# An antibody Fv against the helical face of a DUF3144 domain-containing protein

The binder covers a largely helical surface of this DUF3144 domain-containing protein, where small and hydrophobic side chains lie among acidic and basic ones. All structures and binding effects described here come from computation, not experiment.

Target sequence: MSDAEQHKYCTNKFIELANQLKGENIDTTLISGALMTASGIYSTYVAAGNDGALEPSGVEKVVTLYRRTLEHHQKVKRSQLEGASAGEGDGGQWSGTES

Starting Fv: VH: QVQLVESGGGVVKPGGSLRVSCVVSGFSIFRYEMHWVRQAPGKGLEWVSSIEPFTGIPNYAESVKGRFTISRDNAKNSLYLQMNSLRAEDTAVYYCARDGPLFGKDDDDGPWGQGTLVTVSS VL: QAVVTQPPSVSGAPGQRVIISCTGSGSSEFARNDVHWYQQLPGTAPKLLIYGNNKRASGVPDRFSGSKSGTSASLAITGLQAEDEADYYCQSDDYIRGLVFGGGTKLTVL

The two are predicted to dock like this:
Amino acid sequence: MSDAEQHKYCTNKFIELANQLKGENIDTTLISGALMTASGIYSTYVAAGNDGALEPSGVEKVVTLYRRTLEHHQKVKRSQLEGASAGEGDGGQWSGTES
Amino acid sequence: QVQLVESGGGVVKPGGSLRVSCVVSGFSIFRYEMHWVRQAPGKGLEWVSSIEPFTGIPNYAESVKGRFTISRDNAKNSLYLQMNSLRAEDTAVYYCARDGPLFGKDDDDGPWGQGTLVTVSS
Amino acid sequence: QAVVTQPPSVSGAPGQRVIISCTGSGSSEFARNDVHWYQQLPGTAPKLLIYGNNKRASGVPDRFSGSKSGTSASLAITGLQAEDEADYYCQSDDYIRGLVFGGGTKLTVL
Repeated sequence: MSDAEQHKYCTNKFIELANQLKGENIDTTLISGALMTASGIYSTYVAAGNDGALEPSGVEKVVTLYRRTLEHHQKVKRSQLEGASAGEGDGGQWSGTES
Repeated sequence: QVQLVESGGGVVKPGGSLRVSCVVSGFSIFRYEMHWVRQAPGKGLEWVSSIEPFTGIPNYAESVKGRFTISRDNAKNSLYLQMNSLRAEDTAVYYCARDGPLFGKDDDDGPWGQGTLVTVSS
Repeated sequence: QAVVTQPPSVSGAPGQRVIISCTGSGSSEFARNDVHWYQQLPGTAPKLLIYGNNKRASGVPDRFSGSKSGTSASLAITGLQAEDEADYYCQSDDYIRGLVFGGGTKLTVL
């Protein structure tokens, strides 16, 4: 499995878990916050191991990637609204796939 | 052995189109921010475009927005720059460059290719 | 309007020390972000010298050093040699505008 295939697989698994937690009646704001916390913890582990910390420039790189990812999804959402009626509920399921 | 090899440069008339390519080896293009940087003859370096690791989100310098499109093919380990509506000021050597790793691992940092020349001339 | 400014040229004799400055203006991002330095010999692609403000790239001699304070960064070259004659570029990461290069500094070894 290529890196891109493995990355897509992992992304979909995280979304599946988030949807499962929502189905257990855990608030989506709390789930979203937990995903951000988990990402920060794991990014630190990958970059610096169990005994290290990111330098400020490493923190900035990670934050920038997340910000750009989030901004991109807003562009996608705005494009969908221009082509369709508004009215998506707060309970919409995230499809993590991008080809 | 990390290598980046640009190709596809040539002579094109104003208003024309050209696609330059960069084939990489020794690393996965999916895992790194990749850049196009250009240098007009006798001038300094100018950032043109980047594509983010993982997500593949593109970014562009204001001077090329709407005319240039960066893309990658992860299966071919290749980076592309589609250049449309070319102008004389786009004449430059185009370099492909890798940024450092996202999570700070000790790799050789910031290798560049040798460049491919694009000449926009009547 | 954010720019990164370098002197257009510097010179020194063999064995001397030279400093090439790199100054950010019009943006607070310069102070927060790393500065990198590249050497470009005539007719070649740029080669990374210094990354993360002060870390030498692989194979770069310790007579090359970098530093950064606030809106100013410096590349110092000690024990100047004839082969150091090149163009030198600083580059700031600007996560809003992309990479920002200085205009380049031509180093002449007298």

Numbering is sequential along each chain, not an antibody scheme. Each candidate is compared with the parent sequence, meaning the top-ranked design at that point.

## CDR-H1 and the light-chain contacts

Heavy-chain F30->K with R31->K, both in CDR-H1, ranks far worse. In the parent, F30 rests against target D3, A4 and H7, and R31 forms a salt bridge with D3. Lysine keeps arginine's charge but imitates an aromatic ring poorly. The candidate cannot be placed reliably on the target, and the mutations' effects cannot be separated.

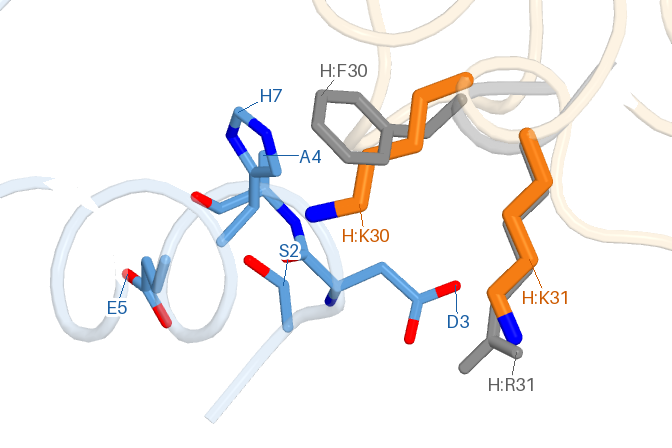
Heavy-chain F30->K and R31->K overlaid on the parent pose near target D3, A4 and H7, with old side chains gray, new ones orange and target residues blue. Dashes in these pictures mark polar contacts in a single prediction; the discussion ignores those that don't recur across predictions.

With heavy-chain F30->Q and light-chain Y95->V, the modelled interface deteriorates sharply. Y95, in CDR-L3, lies against target E60 and T64 and makes a backbone hydrogen bond to R68. Removing both rings plausibly costs contact surface, but the pose is too uncertain to show what replaces it.

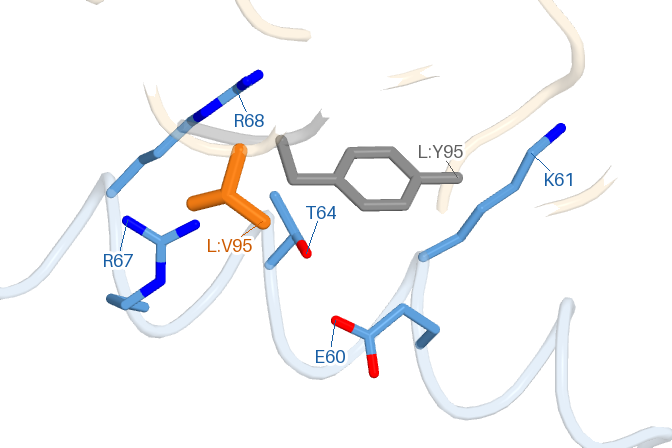
Light-chain Y95->V overlaid on the parent pose beside target E60, T64 and R68.

Heavy-chain R31->A plus light-chain D34->Y ranks far worse. Alanine cannot form the salt bridge to target D3, and bulky tyrosine replaces the CDR-L1 aspartate that hydrogen-bonds to target S57. No dependable pose emerges, and either change could be responsible.

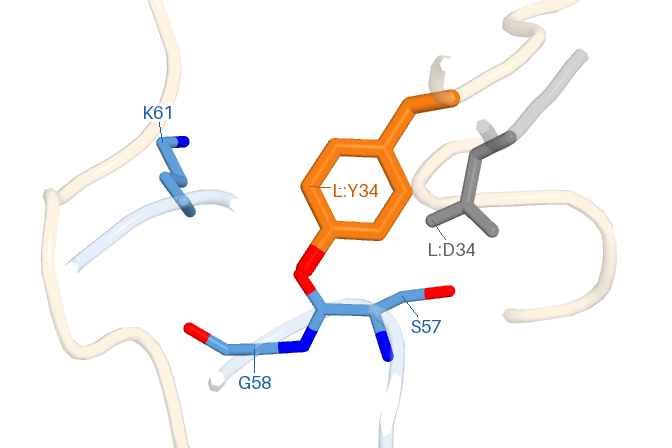
Light-chain D34->Y near target S57, G58 and K61.

## The aromatic side chains

Heavy-chain F103->W, in CDR-H3, leaves the ranking essentially unchanged. Tryptophan covers the same target S43, V46, A47 and V62 and adds a hydrogen bond to S43, while light-chain K55 loses its salt bridge to target E55. The larger ring seems to fit without net benefit, and the parent stays.

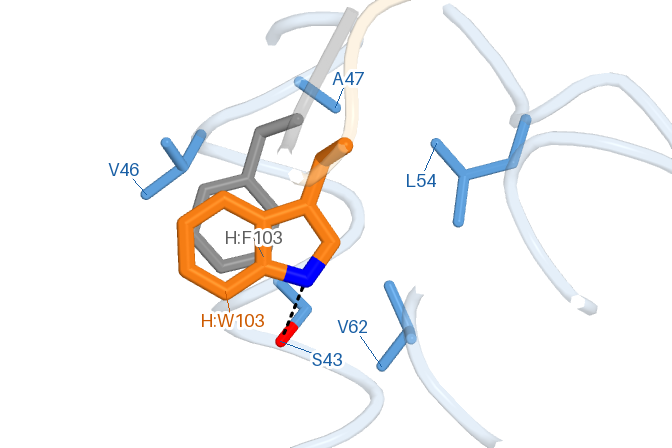
Heavy-chain F103->W beside target S43, V46, A47 and V62.

Pairing heavy-chain F30->W with light-chain Y95->I ranks far worse, with no trustworthy pose. The ring facing target D3, A4 and H7 grows, while the one facing E60 and T64 becomes a branched aliphatic group. Staying hydrophobic is apparently not enough for this pair.

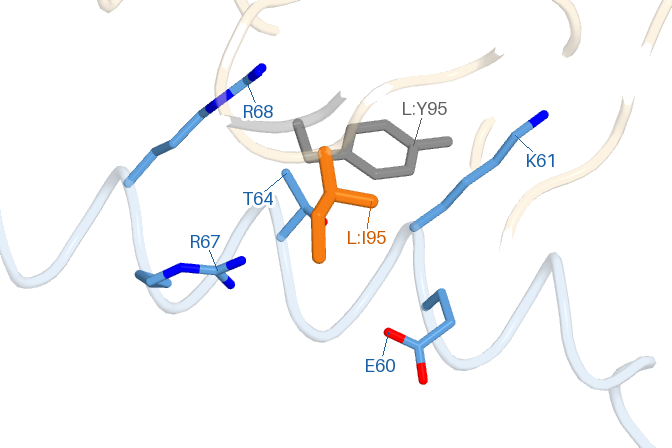
Light-chain Y95->I near target E60, T64 and R68.

The modelled interface deteriorates with heavy-chain F54->D in CDR-H2. Phenylalanine spans target H7 and L65, whereas aspartate reaches only H7, and heavy-chain T55 also loses target T69. A short, charged side chain is probably a poor cover for leucine.

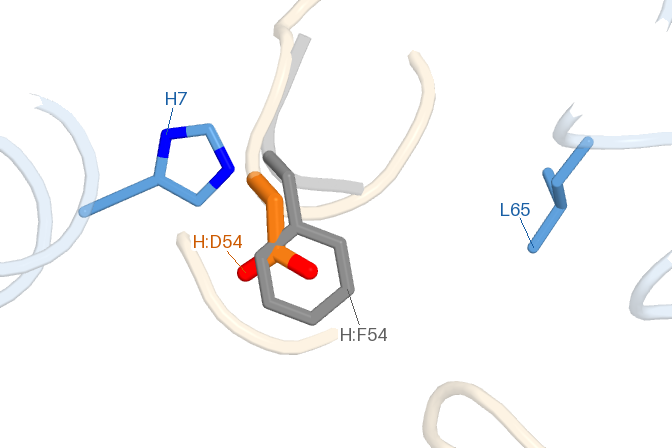
Heavy-chain F54->D beside target H7 and L65.

Heavy-chain F54->W with light-chain D94->P also ranks worse. Despite its size, tryptophan keeps target H7 but loses L65. In CDR-L3, D94 only grazes target R68, and proline makes no lasting contact. Ring shape may matter, though proline's backbone constraint could contribute too.

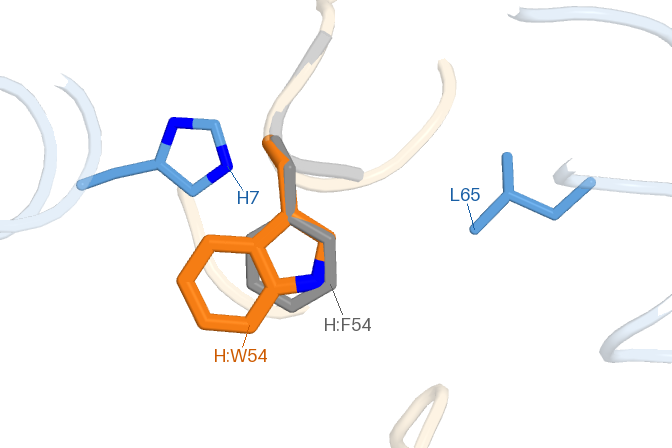
Heavy-chain F54->W beside target H7 and L65.

## Around target K61, L65 and R68

Heavy-chain G100->L with L102->W, both in CDR-H3, ranks better and becomes the parent sequence. G100 only brushes target K61, while L100 makes a backbone hydrogen bond to it. W102 keeps leucine's contacts with target K61 and L65 and adds V62, as heavy-chain F103 gives up S43 and V62. A broad indole plausibly suits this nonpolar patch, although the gain belongs to the pair.

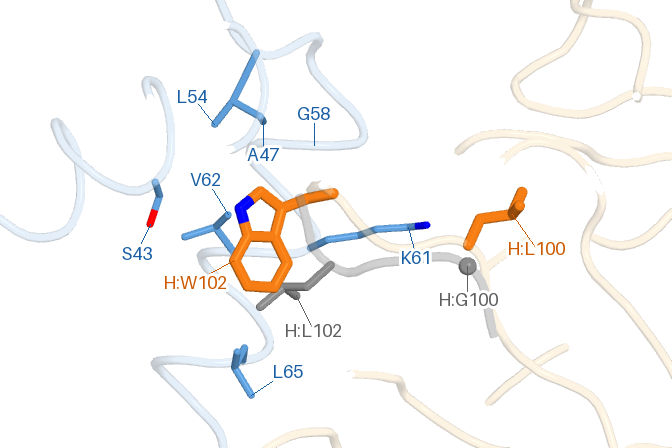
Heavy-chain G100->L and L102->W near target K61, V62 and L65.

The modelled interface improves with heavy-chain E52->D in CDR-H2, which is carried forward. Both acids form a salt bridge with target R68, but aspartate nestles against L65 where glutamate leans on R68. Heavy-chain D99 also gains a salt bridge to target K61. The shorter acid may let the loops settle more favorably without sacrificing the charge pair.

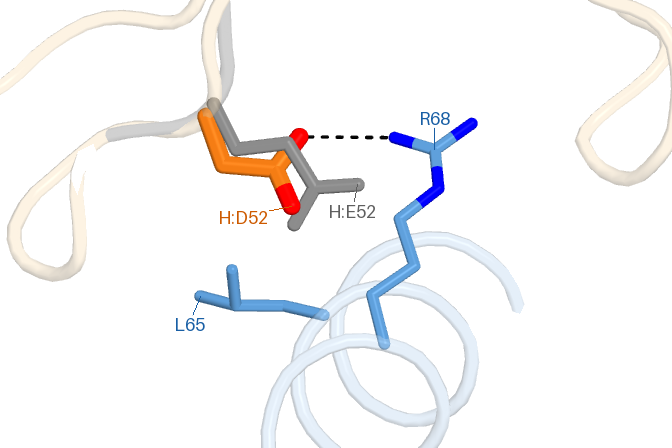
Heavy-chain E52->D beside target L65 and R68.

Heavy-chain L100->E with light-chain Y95->H ranks better, and both mutations enter the parent. E100 keeps the backbone hydrogen bond to target K61, which needs no particular side chain. H95 retains target E60 and a backbone hydrogen bond to R67, but drops tyrosine's contacts with K61, T64 and R68.

Elsewhere, heavy-chain W102 gains a hydrogen bond to the target S43 backbone, F103 picks up V46, and D99 loses its bridge to K61. Better seating of CDR-H3 may outweigh those losses, but neither mutation can be credited alone.

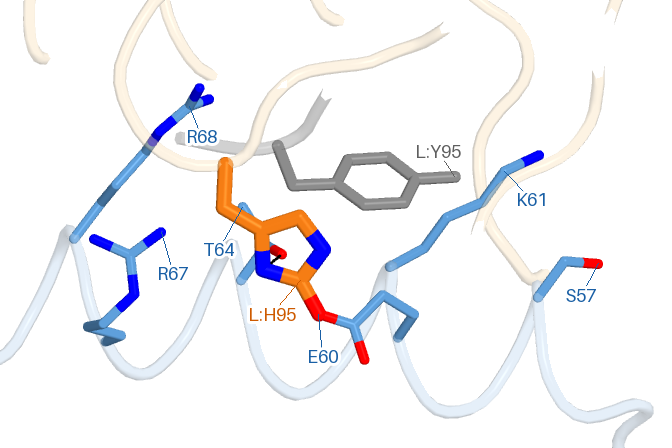
Light-chain Y95->H among target E60, K61, T64, R67 and R68.

Heavy-chain T55->S with F103->W ranks level with the parent and is not kept. Serine, lacking threonine's methyl group, loses the CDR-H2 contact with target T69. Tryptophan touches V46 and A47 just as phenylalanine does, so its extra bulk again brings no evident advantage.

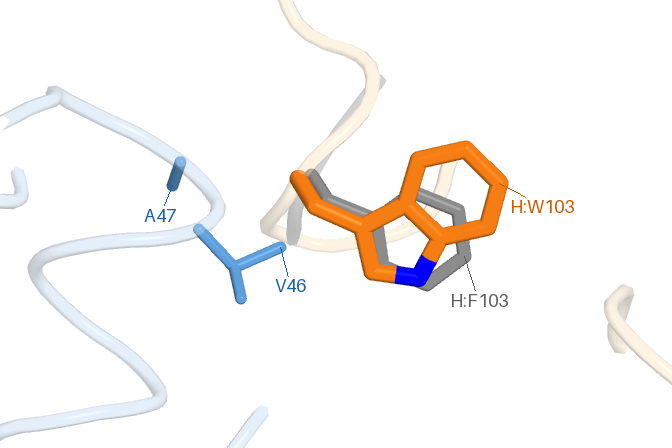
Heavy-chain F103->W beside target V46 and A47.

Heavy-chain D107->P with light-chain H95->Y ranks far worse. Tyrosine recovers target K61 and T64, and its backbone hydrogen bond goes to R68 instead of R67, but heavy-chain W102 loses its bond to the S43 backbone. Position 107 makes no stable target contact either way, so any harm from proline is probably indirect, through the shape of CDR-H3.

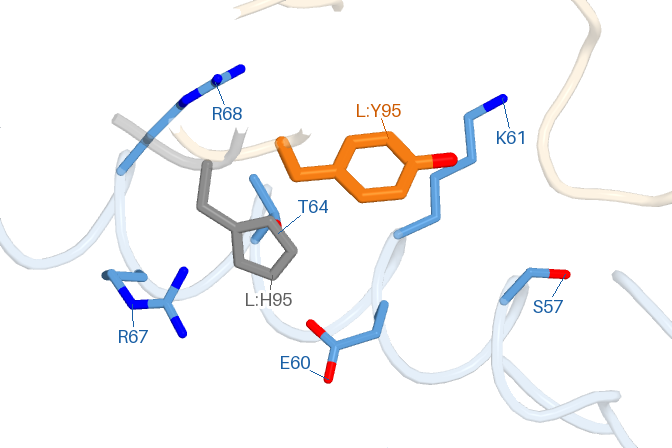
Light-chain H95->Y among target E60, K61, T64, R67 and R68.

Light-chain G98->R, in CDR-L3, makes no appreciable difference to the ranking, and the parent stands. Glycine has no persistent target contact, and arginine merely skims target R68, a like charge that offers no salt bridge.

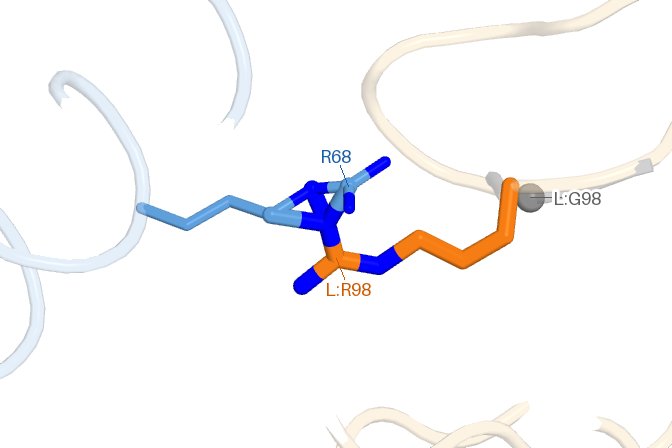
Light-chain G98->R near target R68.

## The hydrophobic center and its rim

The modelled interface deteriorates with heavy-chain W102->S. Tryptophan contacts target S43, K61, V62 and L65 and hydrogen-bonds to the S43 backbone, while serine keeps only L65. Heavy-chain E100 also loses its bond to K61, and F103 loses V46. This single mutation suggests that the indole both fills the site and steadies its neighbors.

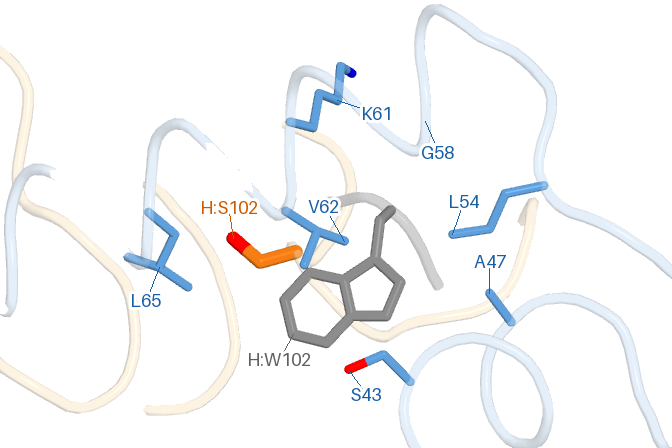
Heavy-chain W102->S near target S43, K61, V62 and L65.

Light-chain R32->W, in CDR-L1, ranks worse. Arginine's salt bridge with target E60 gives way to a ring contact with P56. Complementary charge appears more valuable here than added hydrophobic surface.

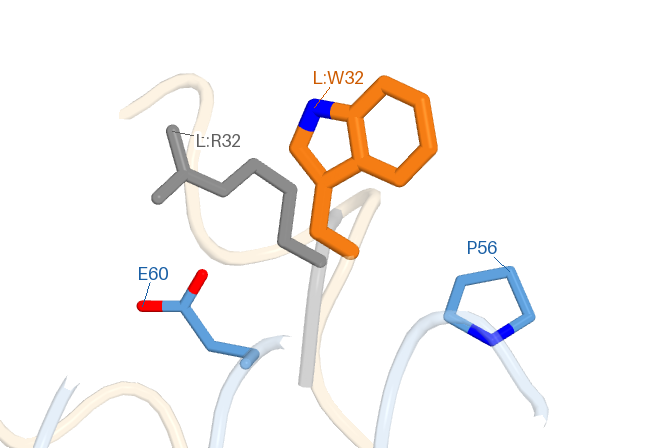
Light-chain R32->W beside target P56 and E60.

Heavy-chain F54->Y ranks worse too. Tyrosine keeps both target H7 and L65, so its own contacts do not explain the result. Heavy-chain W102 does lose L65, hinting that the added hydroxyl disturbs the fit nearby.

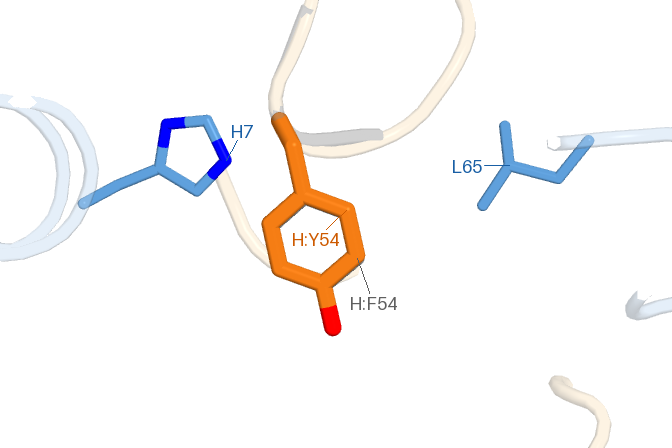
Heavy-chain F54->Y beside target H7 and L65.

With heavy-chain T55->S and light-chain H95->Y, the modelled interface deteriorates. Serine again loses target T69. Tyrosine trades E60 for T64, and the backbone hydrogen bond shifts from R67 to R68. Both candidates that restore tyrosine rank lower, which suggests a preference for histidine, though each carries a second mutation.

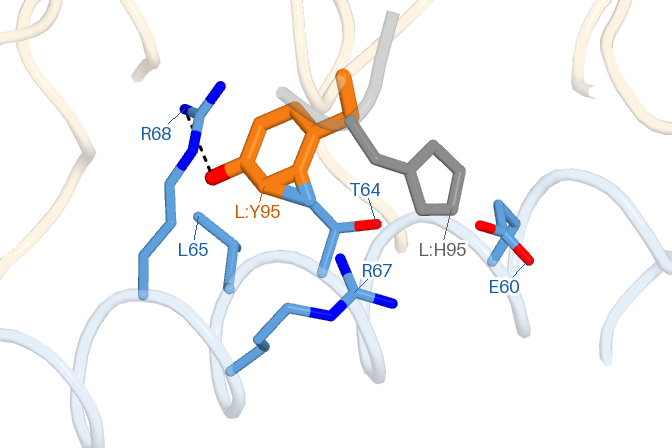
Light-chain H95->Y near target E60, T64, R67 and R68.

## What this surface favors

The best design overall carries heavy-chain E52->D, G100->E and L102->W with light-chain Y95->H. It ranks far better than the start, and its interface is confidently predicted.

Final Fv: VH: QVQLVESGGGVVKPGGSLRVSCVVSGFSIFRYEMHWVRQAPGKGLEWVSSIDPFTGIPNYAESVKGRFTISRDNAKNSLYLQMNSLRAEDTAVYYCARDEPWFGKDDDDGPWGQGTLVTVSS VL: QAVVTQPPSVSGAPGQRVIISCTGSGSSEFARNDVHWYQQLPGTAPKLLIYGNNKRASGVPDRFSGSKSGTSASLAITGLQAEDEADYYCQSDDHIRGLVFGGGTKLTVL

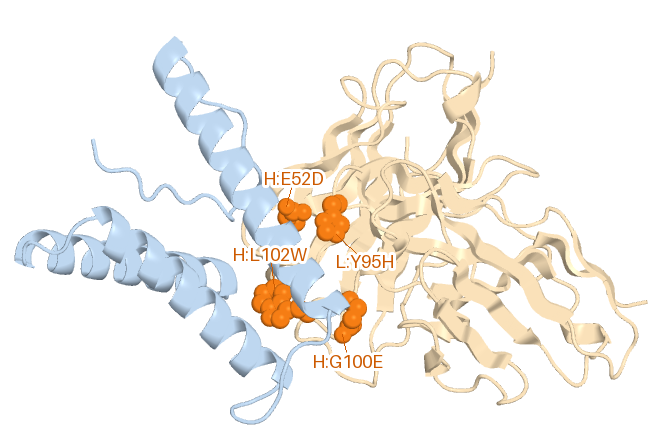
The final complex, with the target pale blue, the binder pale orange and side chains that differ from the start as orange spheres.

The predictions favor an aromatic center on the heavy chain. W102 covers target K61, V62 and L65 and hydrogen-bonds to the S43 backbone, while F54 spans H7 and L65. Position 103, over V46 and A47, accepts phenylalanine or tryptophan.

Around that center, they favor matched charges: heavy-chain D52 in preference to glutamate at target R68, which heavy-chain E33 also bridges, and light-chain R32 at target E60. Heavy-chain E100, with its backbone bond to K61, and light-chain H95, beside E60 and R67, are favored as a pair. Heavy-chain F30 and R31 near target D3, and light-chain D34 at S57, look worth preserving, although they are only ever changed alongside another mutation.

The models argue against shrinking heavy-chain W102, replacing heavy-chain F54 even with another ring, or exchanging the light-chain R32 salt bridge for bulk. Proline at heavy-chain 107 is also suspect. Extra contacts at one residue do not guarantee stronger predicted binding, so check what its neighbors lose.